Biochemist: The target is a helix-turn-helix protein from Pseudonocardiaceae: MTVRLRVHVFDRMARAAGFRSDFQVAAAMGVNRSTVKRVKDGKLRPGPAFIGGALTALAPKKFEELFQVVDQERTE

The starting antibody Fv is: VH: QVQLQQSGGGLVQPGGSMKIFCAASGFTKRIPFMDWVRQSPEKGLEWVAEIFSFGDRTETYYAESVKGRFTITRDDSKSRMSLQMNSLRAEDTGIYYCSGILAEEEYWGQGTTVTVSS VL: DIQLTQTPLSLPVSLGDQASISCRSSQSLKESEDVYNLHWYLQKPGQSPKLLIYKASNRASGVPDRFSGSGSGTDFTLKISSVEAEDLGVYFCSQDLERITFGGGTKLEIK

In silico complex, binder last:
């Protein structure tokens, strides 16, 4: 079990919250811009700091709006 | 009505100082990032400064051409952003706009003219 | 800094024509997969700029369907399918992948 970022939702919620770029949303989340880029590109799984920062800065109604819980063990 | 309303500006001599303002009215939440952008015939649209406020954190960012001379500040009790401009030069002449994004909408003030001339 | 070059500088049209404006950046504006930090504004005389298209292809609220944006990487295009009188003015592209910069503008005017 792991989580993936719903990138298009993240981008829409960032703009709704008043952040026009990954730089601005990273500042609000308290993480490096490179971390946001790597998570959005699928090159880094969201860690606790990313998840906590995103929930705080974007304030989704529920976790599943921003993140998808996926099953790593689907392949038999 | 939700809008950014600007005030201040006018004529000032080189080396002088001026302060311009941008007031947010009708907004239900604080705009986290606010910017100043200026416009002149010579350089077109040029970003000047940005202020970020989130929780107790405030961060400011400046274009190299104005760093050390301009100071952006924010007074949340008045829903107002300010730009203090010191050591003004002829190349600072232009129309100054404030802008920000909230609720997926981008807002711009009406513009404030700053003229630096002898 | 990322430089944006717009062409043409002036675009004379007749009402009803299709118009196409180009913006080229000095480096890729890709923020993430299929996301490009290139935006389009219209400024009418005596007014502040107004957002038309954000992130290359998304129309801002209230912008008519005749406006569309496309492109990727370093090359972007704004199209107006049938020019109306209210569309006249100066169009700017901008980027905010890094420090905000603007293109030099394209004046859309009646020939």
């Amino acid at each position: 079990m792991t989580v993936r970022l719903r990138v298009h939702v993240f981008d829409r919620m960032a703009r709704a919250a008043g952040f026009r770029s990954d730089f601005q949303v990273a500042a609000a989340m308290g993480v490096n811009r490179s971390t946001v880029k790597r998570v959005k590109d699928g090159k880094l799984r969201p860690g606790p700091a990313f998840i906590g920062g995103a929930l705080t800065a974007l304030a989704p109604k529920k976790f599943e709006e921003l993140f998808q819980v996926v099953d790593q063990e689907r392949t038999e | 009505q939700v809008q950014l309303q600007q005030s201040g500006g006018g004529l000032v001599q080189p080396g002088g100082s001026m302060k311009i303002f941008c007031a947010a009215s009708g907004f239900t939440k604080r705009i986290p990032f606010m910017d100043w952008v200026r416009q002149s015939p010579e350089k077109g649209l040029e970003w000047v400064a940005e202020i970020f406020s989130f929780g107790d954190r405030t961060e400011t960012y400046y274009a190299e051409s104005v760093k050390g001379r301009f100071t952006i500040t924010r007074d949340d009790s008045k829903s107002r952003m300010s730009l203090q401009m010191n050591s003004l030069r002829a190349e600072d002449t232009g129309i100054y706009y404030c802008s920000g994004i909230l609720a997926e909408e981008e807002y711009w003030g009406q513009g404030t003219t700053v003229t630096v001339s002898s | 800094d990322i430089q944006l070059t717009q062409t043409p500088l002036s675009l004379p049209v007749s009402l009803g024509d299709q118009a196409s404006i180009s913006c080229r950046s000095s480096q890729s504006l890709k923020e993430s997969e299929d996301v490009y930090n290139l935006h389009w504004y219209l400024q009418k005389p005596g007014q502040s700029p107004k957002l038309l298209i954000y992130k290359a292809s998304n129309r801002a609220s209230g912008v008519p369907d005749r406006f569309s944006g496309s492109g990727s990487g370093t090359d972007f295009t704004l199209k107006i399918s049938s020019v109306e009188a209210e569309d006249l003015g100066v169009y700017f592209c901008s980027q905010d992948l890094e420090r905000i910069t603007f293109g030099g503008g394209t004046k859309l005017e009646i020939k």

Where do they meet?

Structural biologist: Mainly around the target's Arg15 to Ala28, where helices flank a loop carrying Phe19 and Arg20. All structures and binding changes here are computed, not observed. Numbering is sequential along each chain; antibody residues are marked VH or VL, and the rest are the target's.

Biochemist: How should VL Glu31→Tyr + VL Lys55→Tyr rank against the starting design, our first incumbent?

Structural biologist: Far below it in predicted binding. VL Glu31 hydrogen-bonded to the Asp22 backbone and paired with Lys40, while VL Lys55 grazed Arg20. Losing that salt bridge may matter, but the variant has no reliable placement to inspect.

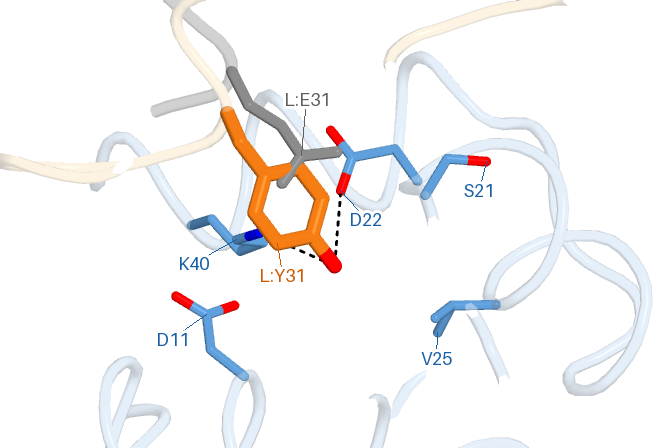
VL Glu31→Tyr near Ser21, Asp22 and Lys40, with the old side chain gray, the new one orange and target residues blue. These views use one predicted model apiece and draw its polar contacts as dashes; the discussion ignores those that don't recur across predictions.

Biochemist: Can VH Phe54→Val + VL Glu31→Val out-bind the incumbent?

Structural biologist: No, it is predicted to fall short. VH Phe54 lay against Thr56 and Ala57. Valine has less reach and cannot replace glutamate's polar bonds, though the model cannot place this complex with confidence.

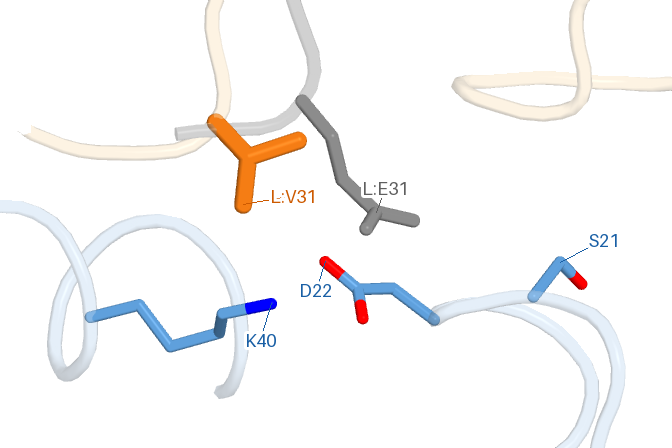
VL Glu31→Val beside Ser21, Asp22 and Lys40.

Biochemist: How does VH Phe33→Gln + VL Ser32→Asn alter the interaction?

Structural biologist: It is greatly diminished in the prediction. VH Phe33 rested on Phe19 and Gln24, and VL Ser32 on Lys40. I suspect the missing aromatic ring, but the new arrangement is uncertain.

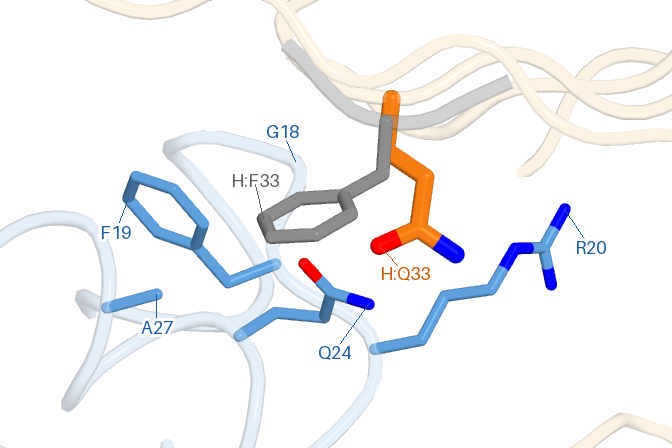
VH Phe33→Gln with Phe19, Arg20 and Gln24.

Biochemist: Where should VH Glu104→Gly + VL Ile100→Arg rank?

Structural biologist: Above the incumbent in predicted binding, so both mutations carry forward. VH Glu104 leaned on Arg15 and Ala16, which glycine only brushes. VL Ile100 had no lasting contact, and the arginine approaches the likewise positive Arg20. These contacts don't explain the gain.

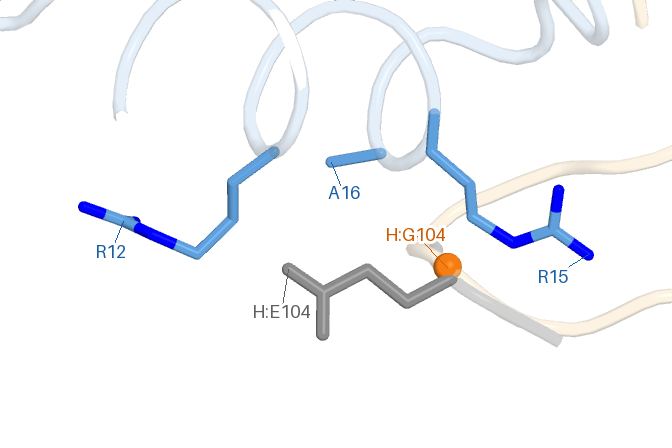
VH Glu104→Gly near Arg15 and Ala16.

Biochemist: Can VH Ile101→Leu + VL Glu31→Arg beat that?

Structural biologist: No, it is expected to bind less well. Leucine keeps isoleucine's contacts with Arg15, Gly18 and Arg20. VL Arg31 replaces a like-charge approach to Asp22 with a salt bridge, but loses the backbone hydrogen bond and nears the positive Lys37, perhaps a poor trade.

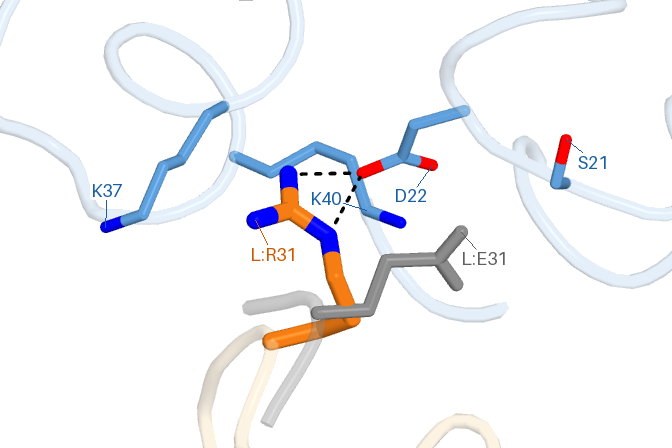
VL Glu31→Arg among Asp22, Lys37 and Lys40.

Biochemist: What does VH Gly55→Leu + VH Ala103→Asn do to the interaction?

Structural biologist: The model has it enhanced, making this the incumbent. VH Leu55 just reaches Thr56, where glycine had no steady partner. VH Asn103 retains alanine's backbone-to-backbone hydrogen bond with Ala16. These small differences don't tell us which mutation helps.

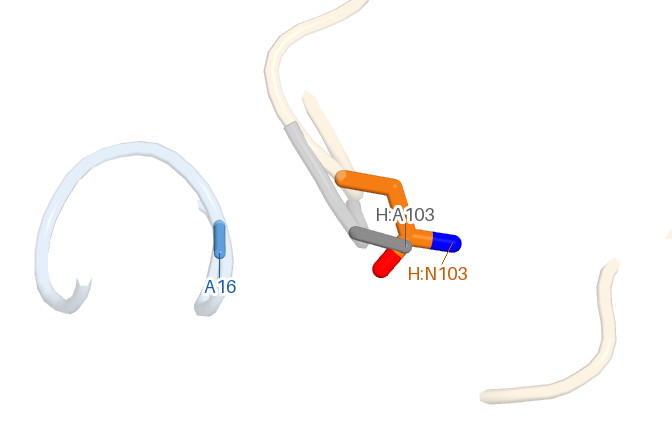
VH Ala103→Asn next to Ala16.

Biochemist: How should VL Asn37→Ser rank?

Structural biologist: Below the incumbent, by prediction. Asparagine lightly touched Ser21; the shorter serine holds no contact. Hydrogen bonds the incumbent has acquired, from the VH Gly104 backbone to Arg15 and from VL Ser32 to Lys40, also disappear, suggesting that the asparagine helps seat the antibody.

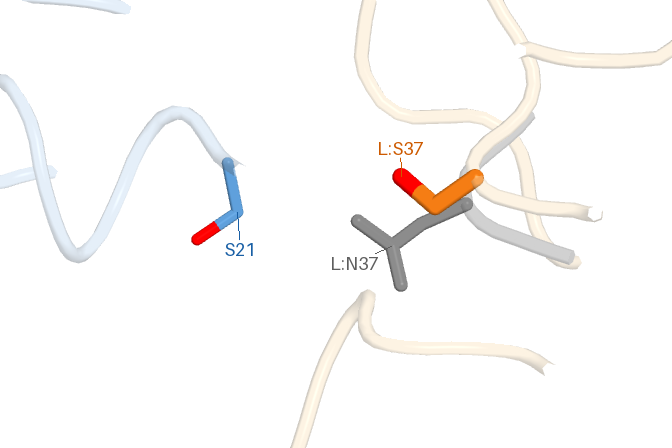
VL Asn37→Ser next to Ser21.

Biochemist: Can VH Phe52→Lys out-bind the incumbent?

Structural biologist: No, its computed binding falls far short. The ring covered Ala27 and Ala28, and with lysine no convincing complex emerges. Those methyl groups probably need a broad nonpolar partner and offer a charge nothing to pair with.

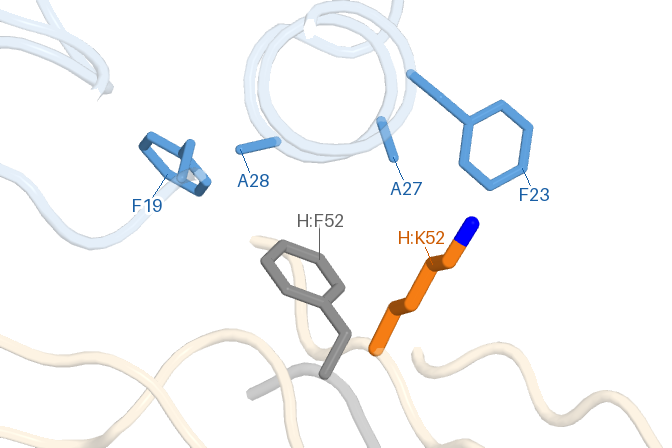
VH Phe52→Lys near Phe23, Ala27 and Ala28.

Biochemist: How does VL Glu33→His affect the interaction?

Structural biologist: Predicted binding is essentially unaltered, so the incumbent stays. Both residues hydrogen-bond to Asp41 through their own backbone, which may explain the tolerance. New contacts from VL Glu31 to Ser21 and VL Lys55 to the Arg20 backbone bring no evident benefit.

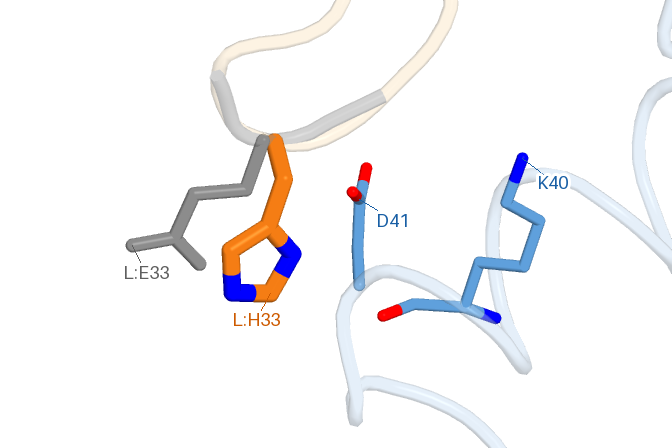
VL Glu33→His beside Lys40 and Asp41.

Biochemist: Where should VH Arg57→Tyr + VL Asp96→Asn rank?

Structural biologist: Far below the incumbent in the model. VH Arg57 hydrogen-bonded to the backbone of Ala27 and Ala28, whereas tyrosine finds no stable partner. VL Asn96 still touches Arg20 but lacks aspartate's salt bridge. The VH Gly104 bond to Arg15 goes too, and gains elsewhere, including a VH Glu106 salt bridge to Arg15, apparently cannot compensate.

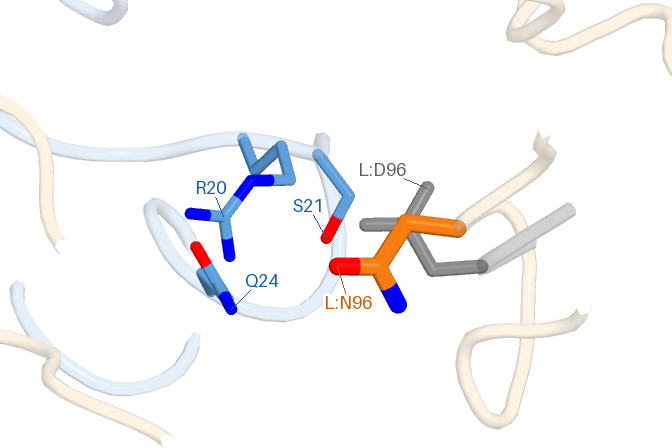
VL Asp96→Asn with Arg20, Ser21 and Gln24.

Biochemist: Can VH Phe33→Asp + VL Ser32→Thr outdo the incumbent?

Structural biologist: No, it is predicted to be much weaker, with no trustworthy geometry. Threonine could in principle keep serine's hydrogen bond to Lys40, but aspartate is a poor substitute for a ring against Phe19. Both polar replacements of VH Phe33 fare badly, though each accompanies a change at VL Ser32.

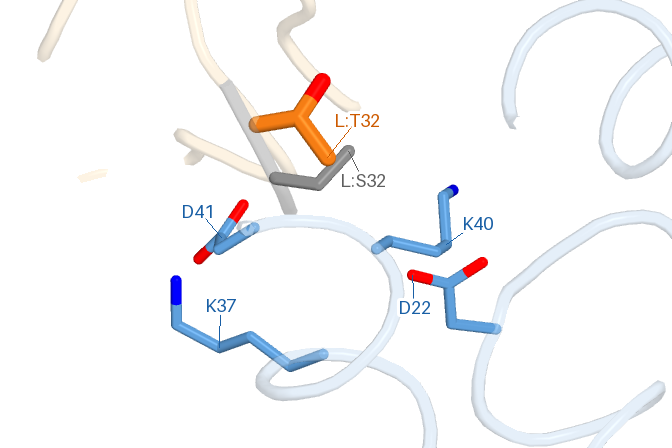
VL Ser32→Thr, laid onto the earlier design's pose, near Asp22, Lys40 and Asp41.

Biochemist: How does VH Ser99→Glu + VH Ile101→Val change the interaction?

Structural biologist: It is diminished, the model says. Glutamate forms a salt bridge with Arg20, which serine only skimmed. Valine, however, keeps Gly18 while losing Arg15 and Arg20, and that lost packing may outweigh the new charge pair.

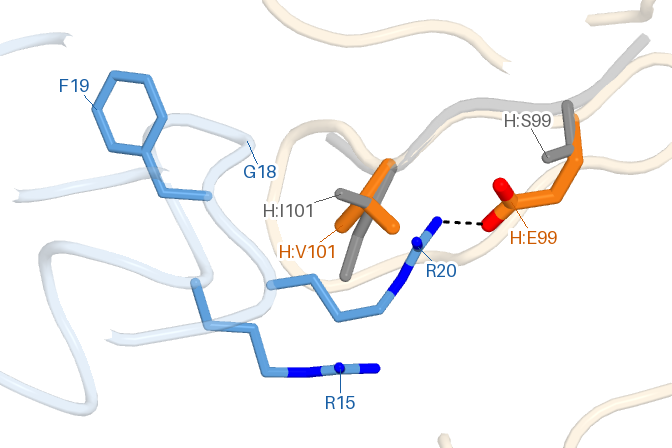
VH Ser99→Glu + VH Ile101→Val around Arg15, Gly18 and Arg20.

Biochemist: How should VH Ile101→Met rank?

Structural biologist: Above the incumbent in computed binding, and it takes over. Methionine keeps Arg15, Gly18 and Arg20 and adds Phe19, plausibly because a longer, unbranched chain follows this loop better. Elsewhere, VH Glu50 gains a salt bridge with Arg20 and VL Glu31 touches Ser21, while VL Asp96 loses its packing against Arg20.

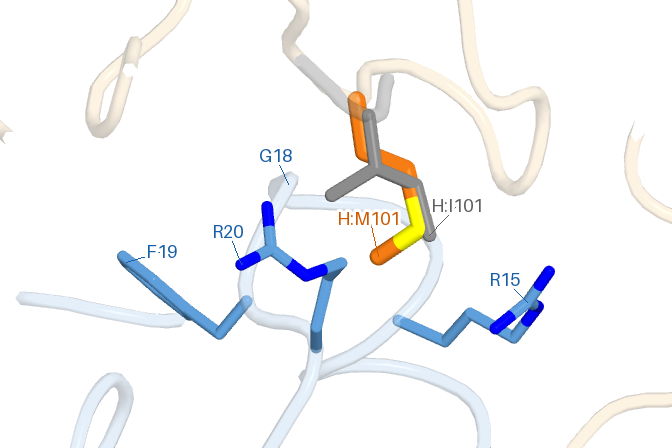
VH Ile101→Met with Arg15, Gly18, Phe19 and Arg20.

Biochemist: Can VH Phe54→Ile + VH Gly104→Pro out-bind it?

Structural biologist: No, the prediction has it falling short. Phenylalanine spanned Ala28, Thr56 and Ala57; isoleucine touches Phe19 and Ala28 instead. Proline, rigid and without an amide hydrogen, loses glycine's backbone bonding to Arg15. Either loss could matter, despite a hydrogen bond gained between VH Glu50 and Gln24.

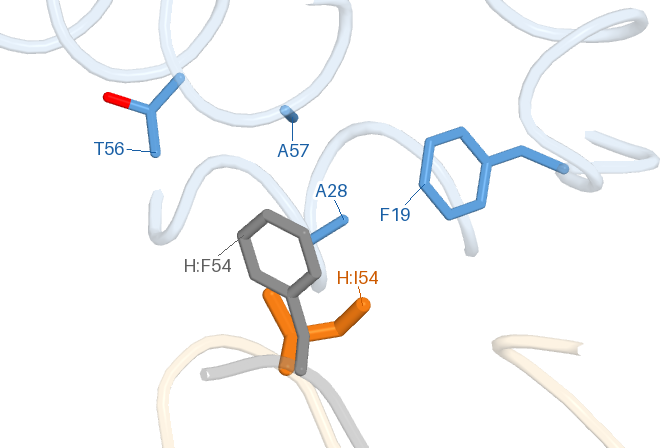
VH Phe54→Ile among Phe19, Ala28, Thr56 and Ala57.

Biochemist: What does VH Phe54→Val + VH Arg57→Val do to the interaction?

Structural biologist: It is expected to weaken it, so the incumbent stands. VH Val54 retains only Ala28, and VH Val57 cannot make arginine's hydrogen bonds to the backbone of Ala27 and Ala28. Both side chains seem too short for these roles.

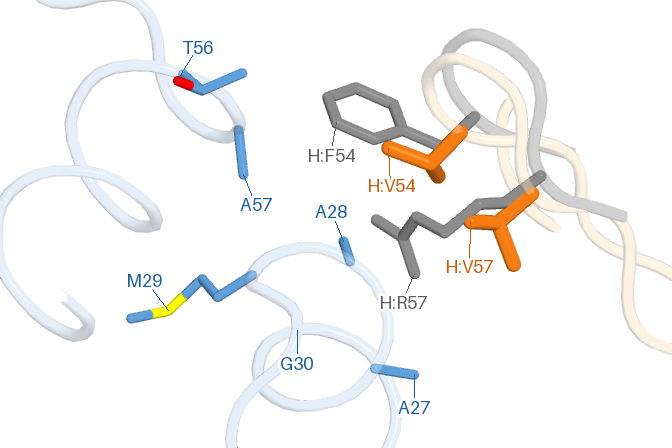
VH Phe54→Val + VH Arg57→Val near Ala27, Ala28, Thr56 and Ala57.

Biochemist: Which design is best overall?

Structural biologist: The one carrying VH Gly55→Leu + VH Ile101→Met + VH Ala103→Asn + VH Glu104→Gly + VL Ile100→Arg. It is predicted to bind far better than the start, with a confidently modelled interface.

Its sequence is: VH: QVQLQQSGGGLVQPGGSMKIFCAASGFTKRIPFMDWVRQSPEKGLEWVAEIFSFLDRTETYYAESVKGRFTITRDDSKSRMSLQMNSLRAEDTGIYYCSGMLNGEEYWGQGTTVTVSS VL: DIQLTQTPLSLPVSLGDQASISCRSSQSLKESEDVYNLHWYLQKPGQSPKLLIYKASNRASGVPDRFSGSGSGTDFTLKISSVEAEDLGVYFCSQDLERRTFGGGTKLEIK

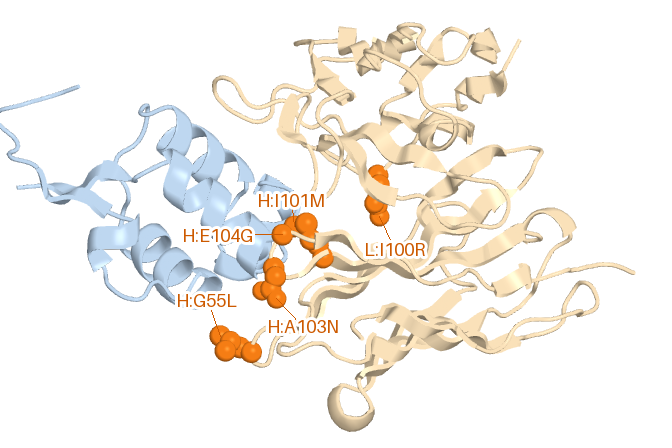
The whole final complex, with the target pale blue, the antibody pale orange and side chains that differ from the start as orange spheres.

Biochemist: So what does this target want from a binder?

Structural biologist: The predictions favor aromatic rings at VH 33, 52 and 54, covering Phe19, Ala27, Ala28, Thr56 and Ala57, and a long, flexible nonpolar chain at VH 101. The clearest evidence, from single mutations, is for VH Phe52, VH Met101 and VL Asn37.

Around that packing, they favor acids facing Arg20 at VH 35, VH 50 and VL 96, and backbone bonding from VH Asn103 and VH Gly104 to Ala16 and Arg15. VH Arg57 and VL Glu31 look worth keeping for their hydrogen bonds to the target's backbone, while VL 33 tolerates histidine.

They argue against shrinking those rings or making them polar, against proline at VH 104, and against adding a salt bridge at the cost of existing packing or hydrogen bonds.